Picture a tryptophan lying open on a strand, a broad, flat, greasy ring waiting for a partner. It belongs to a bacterial protein, the Activator of Hsp90 ATPase homologue 1/2-like C-terminal domain-containing protein, and a three-helix minibinder was set against it. Nobody tested any of this at the bench: the structures are computed, and so is every gain or loss in binding.

The target's sequence: MNQNLIMKKNISIQTSISKVWNALIDPEVIKLYLFGTQAISDWKEGSSIIFTGVWNGKEYKDHGTILKLEKEKMFRYNYWSSFSGVANIPENYSILTFELKPEGNFTSLSLTQENFPNPAAYEHSDVGWNQALNILKENLEK
The starting binder's sequence: QDENIKKDQEEFEKFNKKIRKSLNKVLKELFAKKDTKKTKKELKKLLKKVEKEYKKYSKKNKETGTDDYTTDLYYLEDYLRIIQFLLERADK

Structure prediction before any mutation:
Amino acid sequence: MNQNLIMKKNISIQTSISKVWNALIDPEVIKLYLFGTQAISDWKEGSSIIFTGVWNGKEYKDHGTILKLEKEKMFRYNYWSSFSGVANIPENYSILTFELKPEGNFTSLSLTQENFPNPAAYEHSDVGWNQALNILKENLEK
Amino acid sequence: QDENIKKDQEEFEKFNKKIRKSLNKVLKELFAKKDTKKTKKELKKLLKKVEKEYKKYSKKNKETGTDDYTTDLYYLEDYLRIIQFLLERADK
């Protein structure tokens, strides 16, 4: 069966494209909008990317591989969450794509996530990214 | 026994939808910089709802000696982390 669960989010941020790009790849900025999560990567196409932290004494660890890293244009990675409840195999990875475009004094940020393993993973991601993108926008517009 | 697990999964999906709607609403209120005290109060109510749901499924795993609800507990733990982070941000 074809599951066409695709999450799409679009925001316009009143800041430079370089600052939005930095927010996607700077672990200190990522920590602010991903709820304290630490991002660990060599930040090269083909490198692993790990999202980790500790909650109530328990480590959480999500990971994937950077598929595309085009400065100030596109950042794409595949992704498996330890919260997903599905096996850590390639078929169960979703794909996140960030795309940036200049819009005068604003920067357009588009986020797409696709290939969700189940509807619960989609709903969880939808909630999380709504909150994360709002925090990111607030932080960058200060 | 299988019927009970299916019923609990349906209840959790319904709970997930309610939590998603509530968090999206709180996000819109936080983004619009409306009444921060009201937003904080709504987050605290949501935290209590998620904590109650977490205790419910944690008890079921313990009572049955199984891990049938462990995935549900993982999602609830992540919700707890997100809500507490948002509470800290609402204080700023």
């Amino acid at each position: 069966m074809n599951q066409n669960l695709i999450m799409k989010k679009n925001i316009s941020i009143q800041t430079s494209i370089s600052k939005v790009w930095n927010a996607l790849i700077d672990p200190e900025v990522i920590k602010l909008y991903l709820f304290g999560t630490q991002a660990i990567s060599d930040w090269k196409e083909g490198s692993s990317i790990i999202f980790t932290g500790v909650w109530n004494g328990k480590e959480y660890k999500d990971h994937g591989t950077i598929l595309k890293l085009e400065k100030e244009k596109m950042f794409r990675y595949n992704y498996w969450s330890s919260f997903s409840g599905v096996a850590n195999i390639p078929e169960n990875y979703s794909i996140l794509t960030f795309e940036l475009k200049p819009e005068g004094n604003f920067t357009s940020l588009s986020l797409t996530q696709e290939n969700f393993p189940n509807p619960a993973a989609y709903e969880h991601s939808d909630v999380g990214w709504n909150q994360a993108l709002n925090i990111l926008k607030e932080n960058l517009e200060k | 026994q299988d019927e009970n697990i299916k019923k609990d999964q349906e209840e959790f999906e319904k709970f997930n939808k309610k939590i998603r709607k509530s968090l999206n609403k709180v996000l819109k209120e936080l983004f619009a910089k409306k009444d921060t005290k009201k937003t904080k109060k709504e987050l605290k109510k949501l935290l209590k709802k998620v904590e109650k749901e977490y205790k419910k499924y944690s008890k079921k795993n313990k009572e049955t000696g199984t891990d049938d609800y462990t995935t549900d507990l993982y999602y609830l733990e992540d919700y707890l982390r997100i809500i507490q982070f948002l509470l800290e941000r609402a204080d700023k």

That tryptophan is the target's W55. Close by are Y60 and a loop carrying F35 and G36. Farther along come F83 and S84, then a helix lined with E123, D126, N130, Q131, N134 and E138. On the binder, every position up to 31 discussed here sits in helix 1, and every one from 71 onward in helix 3. At the start, the binder's E77, L80 and R81 covered W55, while F85 sat on F35. Each mutant was built on the best design so far, and its mutations were kept only if it ranked better.

The first mutant was Q9R + L27H + Y74N + Y79L. It ranked far better, so all four mutations were carried forward. The old L27 packed on the target's Q131 and N134; H27 hydrogen-bonded to the backbone of N134 and packed on N134 and I135. N74 gained a hydrogen bond to the backbone of F83. Polar side chains probably suited these spots, though the four mutations can't be separated.

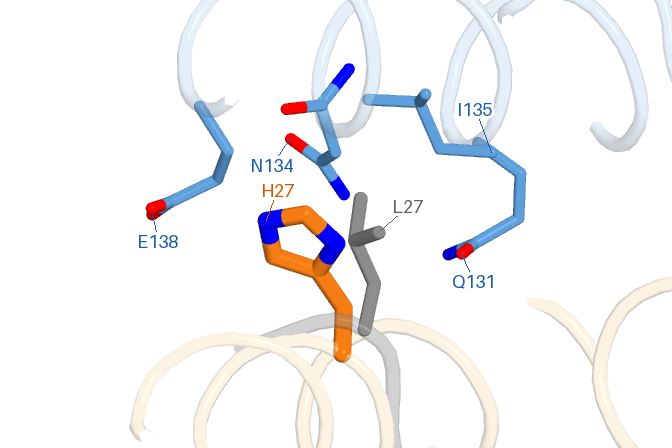
L27H near the target's Q131, N134, I135 and E138, with the old side chain in gray, the new one in orange and the target in blue; the old binder is laid onto the new pose. In every panel, a dashed line is a polar contact in that particular model; the text follows the consensus of the predictions, so the two can differ.

Next came E13V + L23F + N74G + L80K. This mutant was predicted to weaken binding greatly, and the model settled on no pose clear enough to read. Before the change, L23 packed on the target's Q131 and N74 bonded to the backbone of F83. Glycine has no side chain to make that bond, which may be part of the loss.

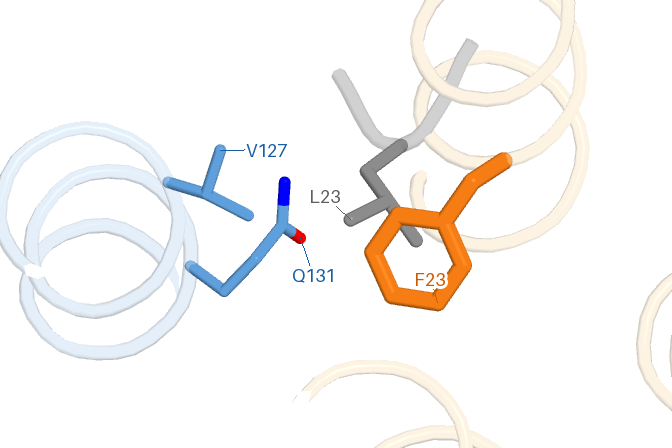
L23F near the target's V127 and Q131.

Then E13D + F31M + L79M + F85R, which also ranked far worse. F85 had packed on the target's F35 and G36. R85 hydrogen-bonded to the backbone of F35 and leaned on F35 and W55, while N16 lost V127 and R20 lost N130. A charged side chain is perhaps a poorer match for greasy F35 than an aromatic ring.

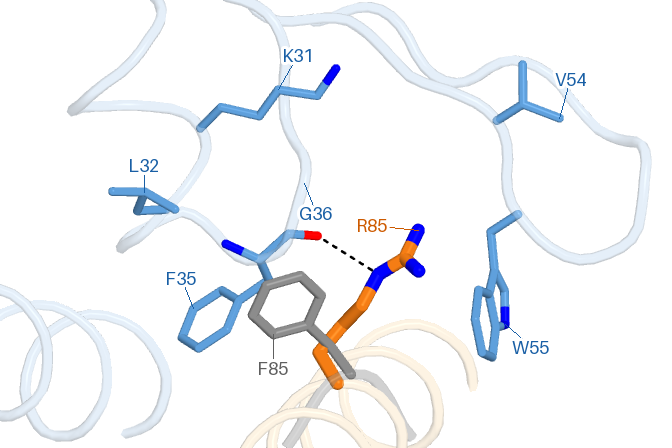
F85R near the target's K31, L32, F35, G36, V54 and W55.

With E13I + L23I + N24H + R81L, predicted binding again fell sharply, and no trustworthy pose emerged. R81 had been busy: it bonded to the backbone of F35 and to Y60, and packed on W55 and Y60. Leucine cannot make those hydrogen bonds, a likely contributor. N24's bonds to N130 and N134 were also at stake, so R81L can't take all the blame.

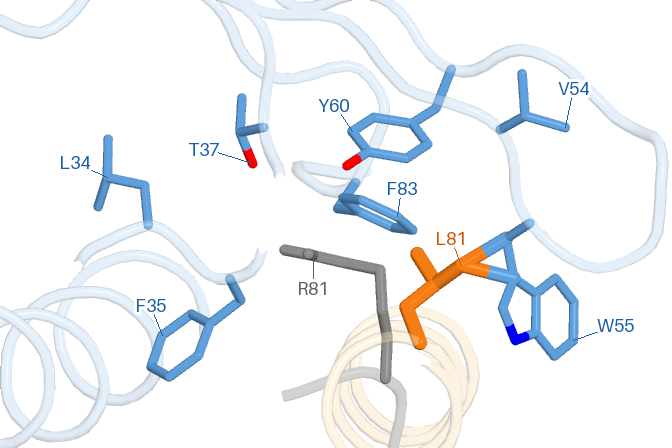
R81L near the target's L34, F35, T37, V54, W55, Y60 and F83.

The mutant N16E + I82V + F85Y was predicted to bind worse, though not drastically so. V82 and Y85 kept their packing on the target's F35. At position 16, asparagine had bonded to E123; E16 bonded to H124 instead. Two acids near each other tend to repel, which may explain that switch. L23 also lost its packing on Q131.

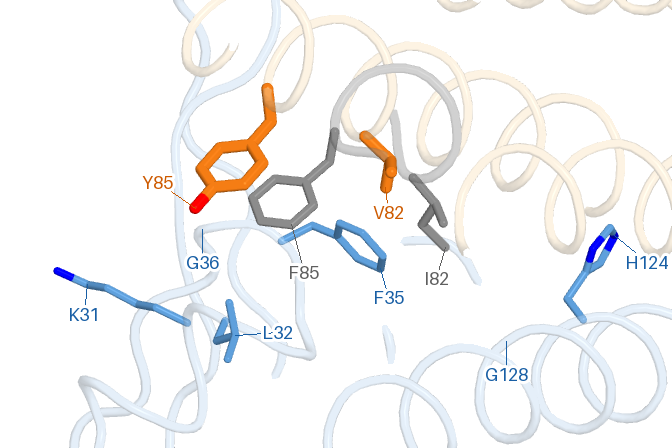
F85Y and I82V near the target's K31, L32, F35, G36, H124 and G128.

E77M + R81Y ranked far worse, with no dependable pose to inspect. Both positions had packed on the target's W55, and R81 had its bonds to F35 and Y60 besides. Tyrosine lacks arginine's positive charge and may not have replaced those polar contacts. Which mutation hurt more is unknown.

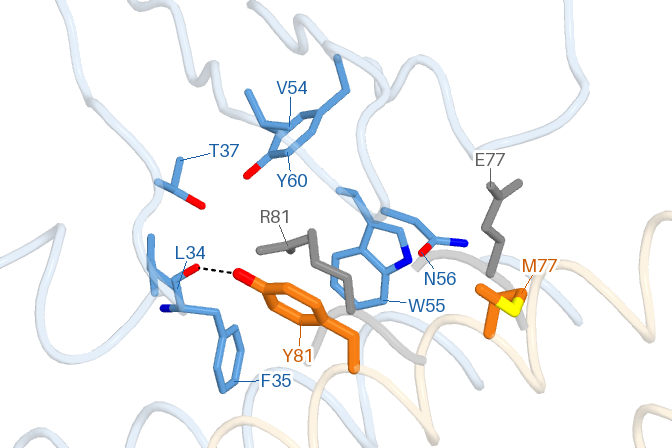
R81Y and E77M near the target's L34, F35, T37, V54, W55, N56 and Y60.

The pair H27Y + F85L was predicted to weaken binding greatly, and once more the pose was too uncertain to read. H27 had held the backbone of N134, and F85 had covered F35 and G36. Leucine, without an aromatic ring, may have been a weaker partner for F35; tyrosine's extra bulk at 27 could matter too.

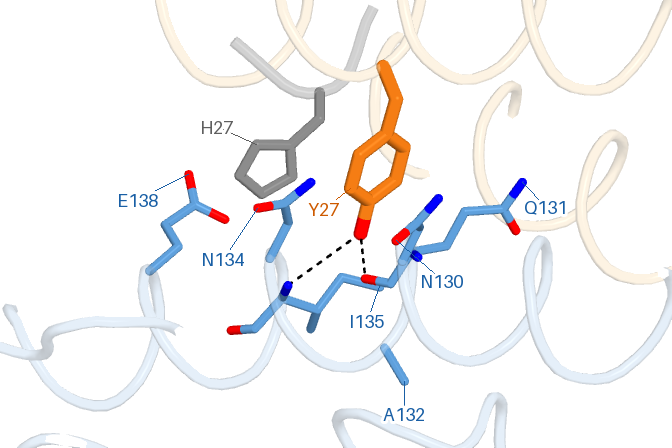
H27Y near the target's N130, Q131, A132, N134, I135 and E138.

N16A + N24D + H27N + I82M came out level with the best design so far, so it was not adopted. A16 lost its hold on the target's E123, but K17 and R20 formed salt bridges there, with R20 giving up D126. D24 kept a bond to N130, N27 bonded to N134, and M82 stayed on F35. Those new opposite-charge pairs may have offset the losses.

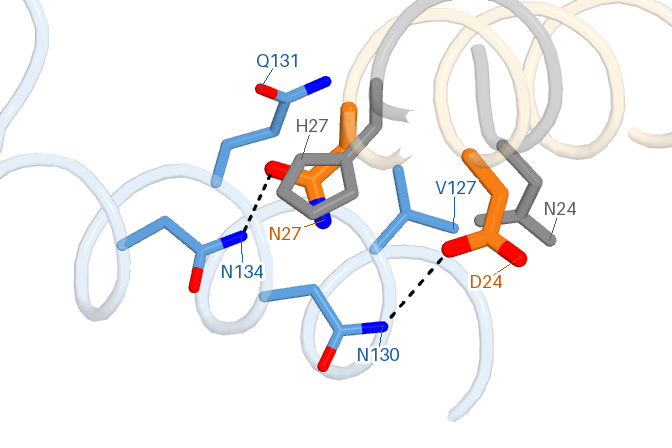
H27N and N24D near the target's V127, N130, Q131 and N134, with the old binder laid onto the new pose.

R9N + E77Y + L86W ranked far worse. That is hard to read from the contacts: Y77 still packed on the target's W55 and bonded to its backbone, and W86 bonded to Q131 and packed on I135. N16 lost V127 and Q84 lost W55, but these changes don't clearly account for so large a drop.

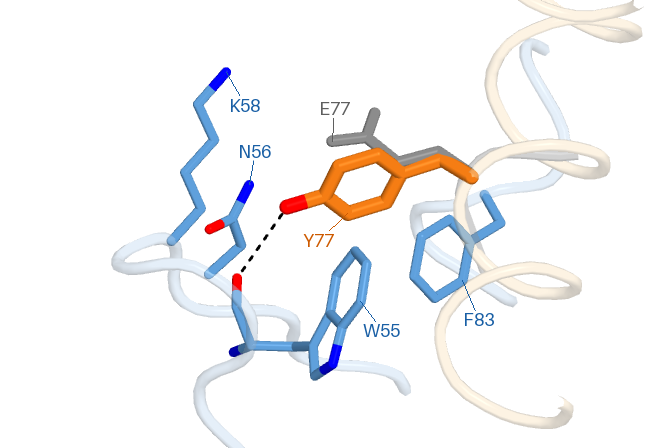
E77Y near the target's W55, N56, K58 and F83.

For N16K + L23G + R81G, binding was predicted to be far weaker, and the whole binder shifted. G81 kept only a hydrogen bond from its own backbone to the target's N56. G23 no longer reached Q131, and K16 merely brushed E123. With no side chain, glycine could not cover W55 and Y60 as arginine had, a plausible part of the trouble.

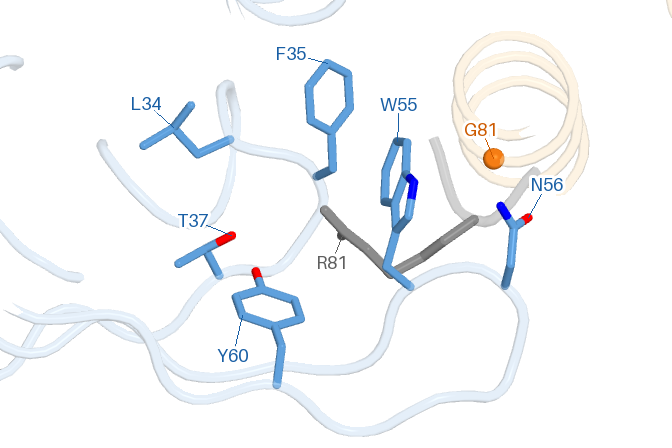
R81G near the target's L34, F35, T37, W55, N56 and Y60.

N4E + H27A + L79Y was predicted to bind far worse. A27 only grazed the target's Q131, where H27 had bonded to the backbone of N134. Y79 actually packed more fully on H124 and V127, yet N16 lost both E123 and V127. Alanine is too small and nonpolar to replace histidine's bond, which probably counted against this mutant.

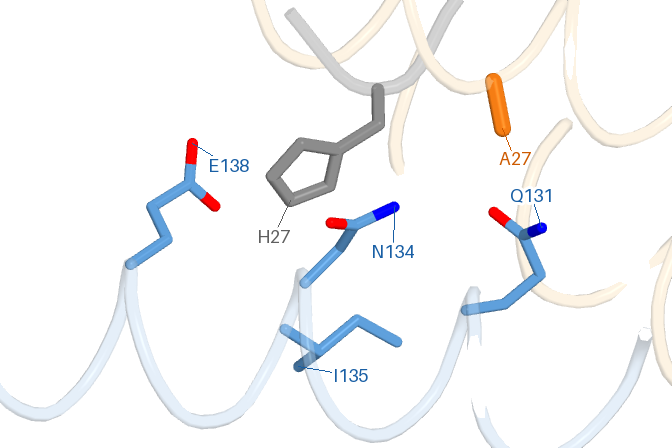
H27A near the target's Q131, N134, I135 and E138.

F31V + E77F ranked better, and both mutations were carried forward. V31 still packed on the target's E138, and F77 still packed on W55, now joined there by L80. An aromatic ring is probably a better companion for tryptophan than a charged glutamate. Even so, E77Y had sat in a losing combination, and F31V shares the credit here.

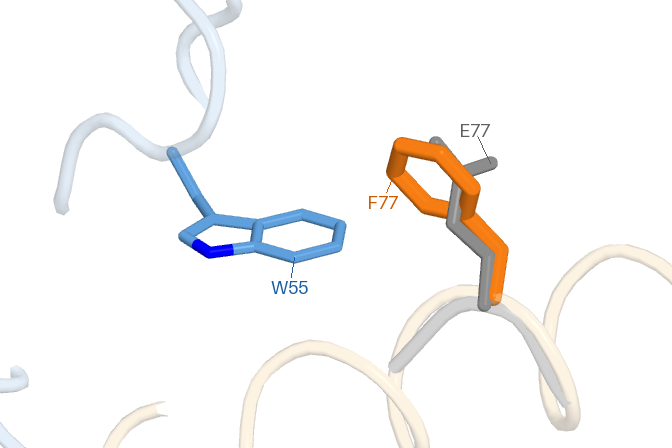
E77F near the target's W55.

On that new background, N24S + T71F + F85Y was predicted to weaken binding greatly. S24 lost the target's N130 and N134. F71 packed on S84 and G85, but gave up T71's hydrogen bond to the backbone of S84, which phenylalanine's nonpolar side chain cannot make. Y85 bonded to the backbone of L32, while Y75 lost F83, S84 and A121.

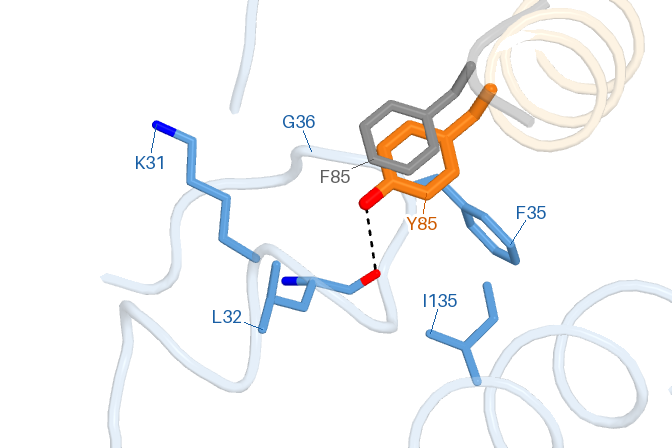
F85Y near the target's K31, L32, F35, G36 and I135.

L23S + V31K ranked far worse as well. S23 traded packing on the target's Q131 for a hydrogen bond to it, and K31 let go of E138, only skimming K137 and E141. Small, polar serine probably couldn't supply leucine's greasy packing.

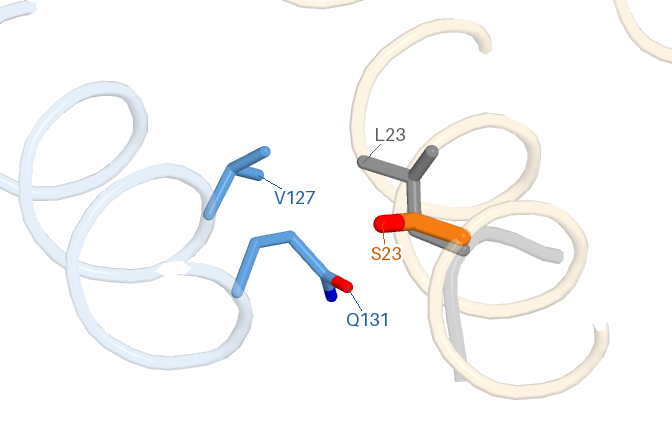
L23S near the target's V127 and Q131.

N16A + H27N + T71A was predicted to bind far worse. N27 still bonded to the target's N134, but A16 lost E123 and V127, and A71 barely met G85. Y75 also came away from F83, S84 and A120. Alanine cannot make threonine's bond to the backbone of S84, a possible cause.

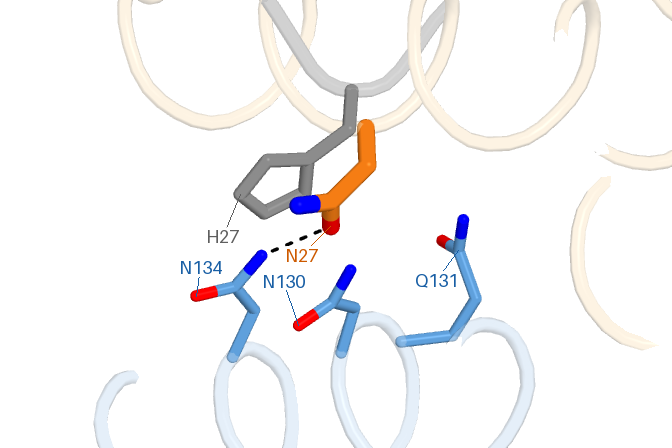
H27N near the target's N130, Q131 and N134, with the old binder laid onto the new pose.

I5Y + D72E + L80M was predicted to strengthen binding, and its three mutations were carried forward. M80 stayed on the target's W55, while Y5 and E72 made no steady contact. R9 now formed a salt bridge with E123, and that attraction between opposite charges may have helped. No single mutation can be credited.

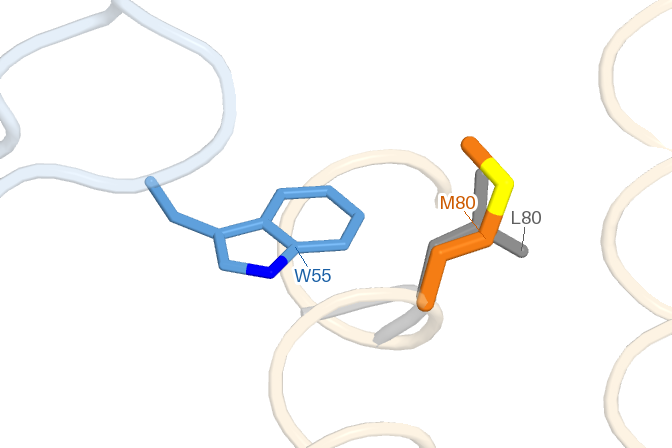
L80M near the target's W55.

This mutant is the best design overall, predicted to bind far better than the starting one.

The final binder's sequence: QDENYKKDREEFEKFNKKIRKSLNKVHKELVAKKDTKKTKKELKKLLKKVEKEYKKYSKKNKETGTDDYTTELNYLFDLMRIIQFLLERADK

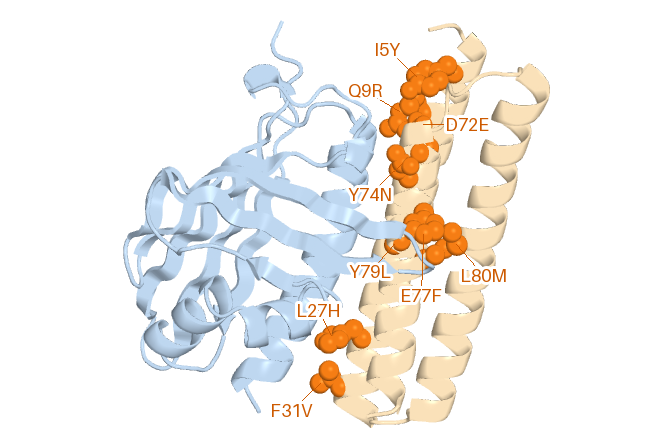
The whole final complex, with the target in pale blue, the binder in pale orange and the side chains that differ from the start as orange spheres.

So what does this target want, as far as the predictions go? Around W55, they favor phenylalanine at 77, a greasy side chain at 80, and above all arginine at 81: leucine, tyrosine and glycine there all came with large losses. Over F35, they favor phenylalanine at 85, since arginine, leucine and tyrosine each sat in mutants that ranked worse. Position 82 tolerated methionine.

Near F83 and S84, keep N74 and T71, whose side chains bond to the target's backbone. Along the target's helix, keep leucine at 23 to pack on Q131, asparagine at 24, and histidine at 27. Asparagine at 27 held level in one combination and lost in another. Position 31 did well with valine, but not in the mutants carrying methionine or lysine. The acids E123, D126 and E138 welcome arginines, as at 9, 20 and 89.

What should be avoided? Glycine or alanine where a side chain does real work, and extra acid beside E123. Hold all this with some doubt, because every mutant changed several positions at once, and none of these lessons was isolated.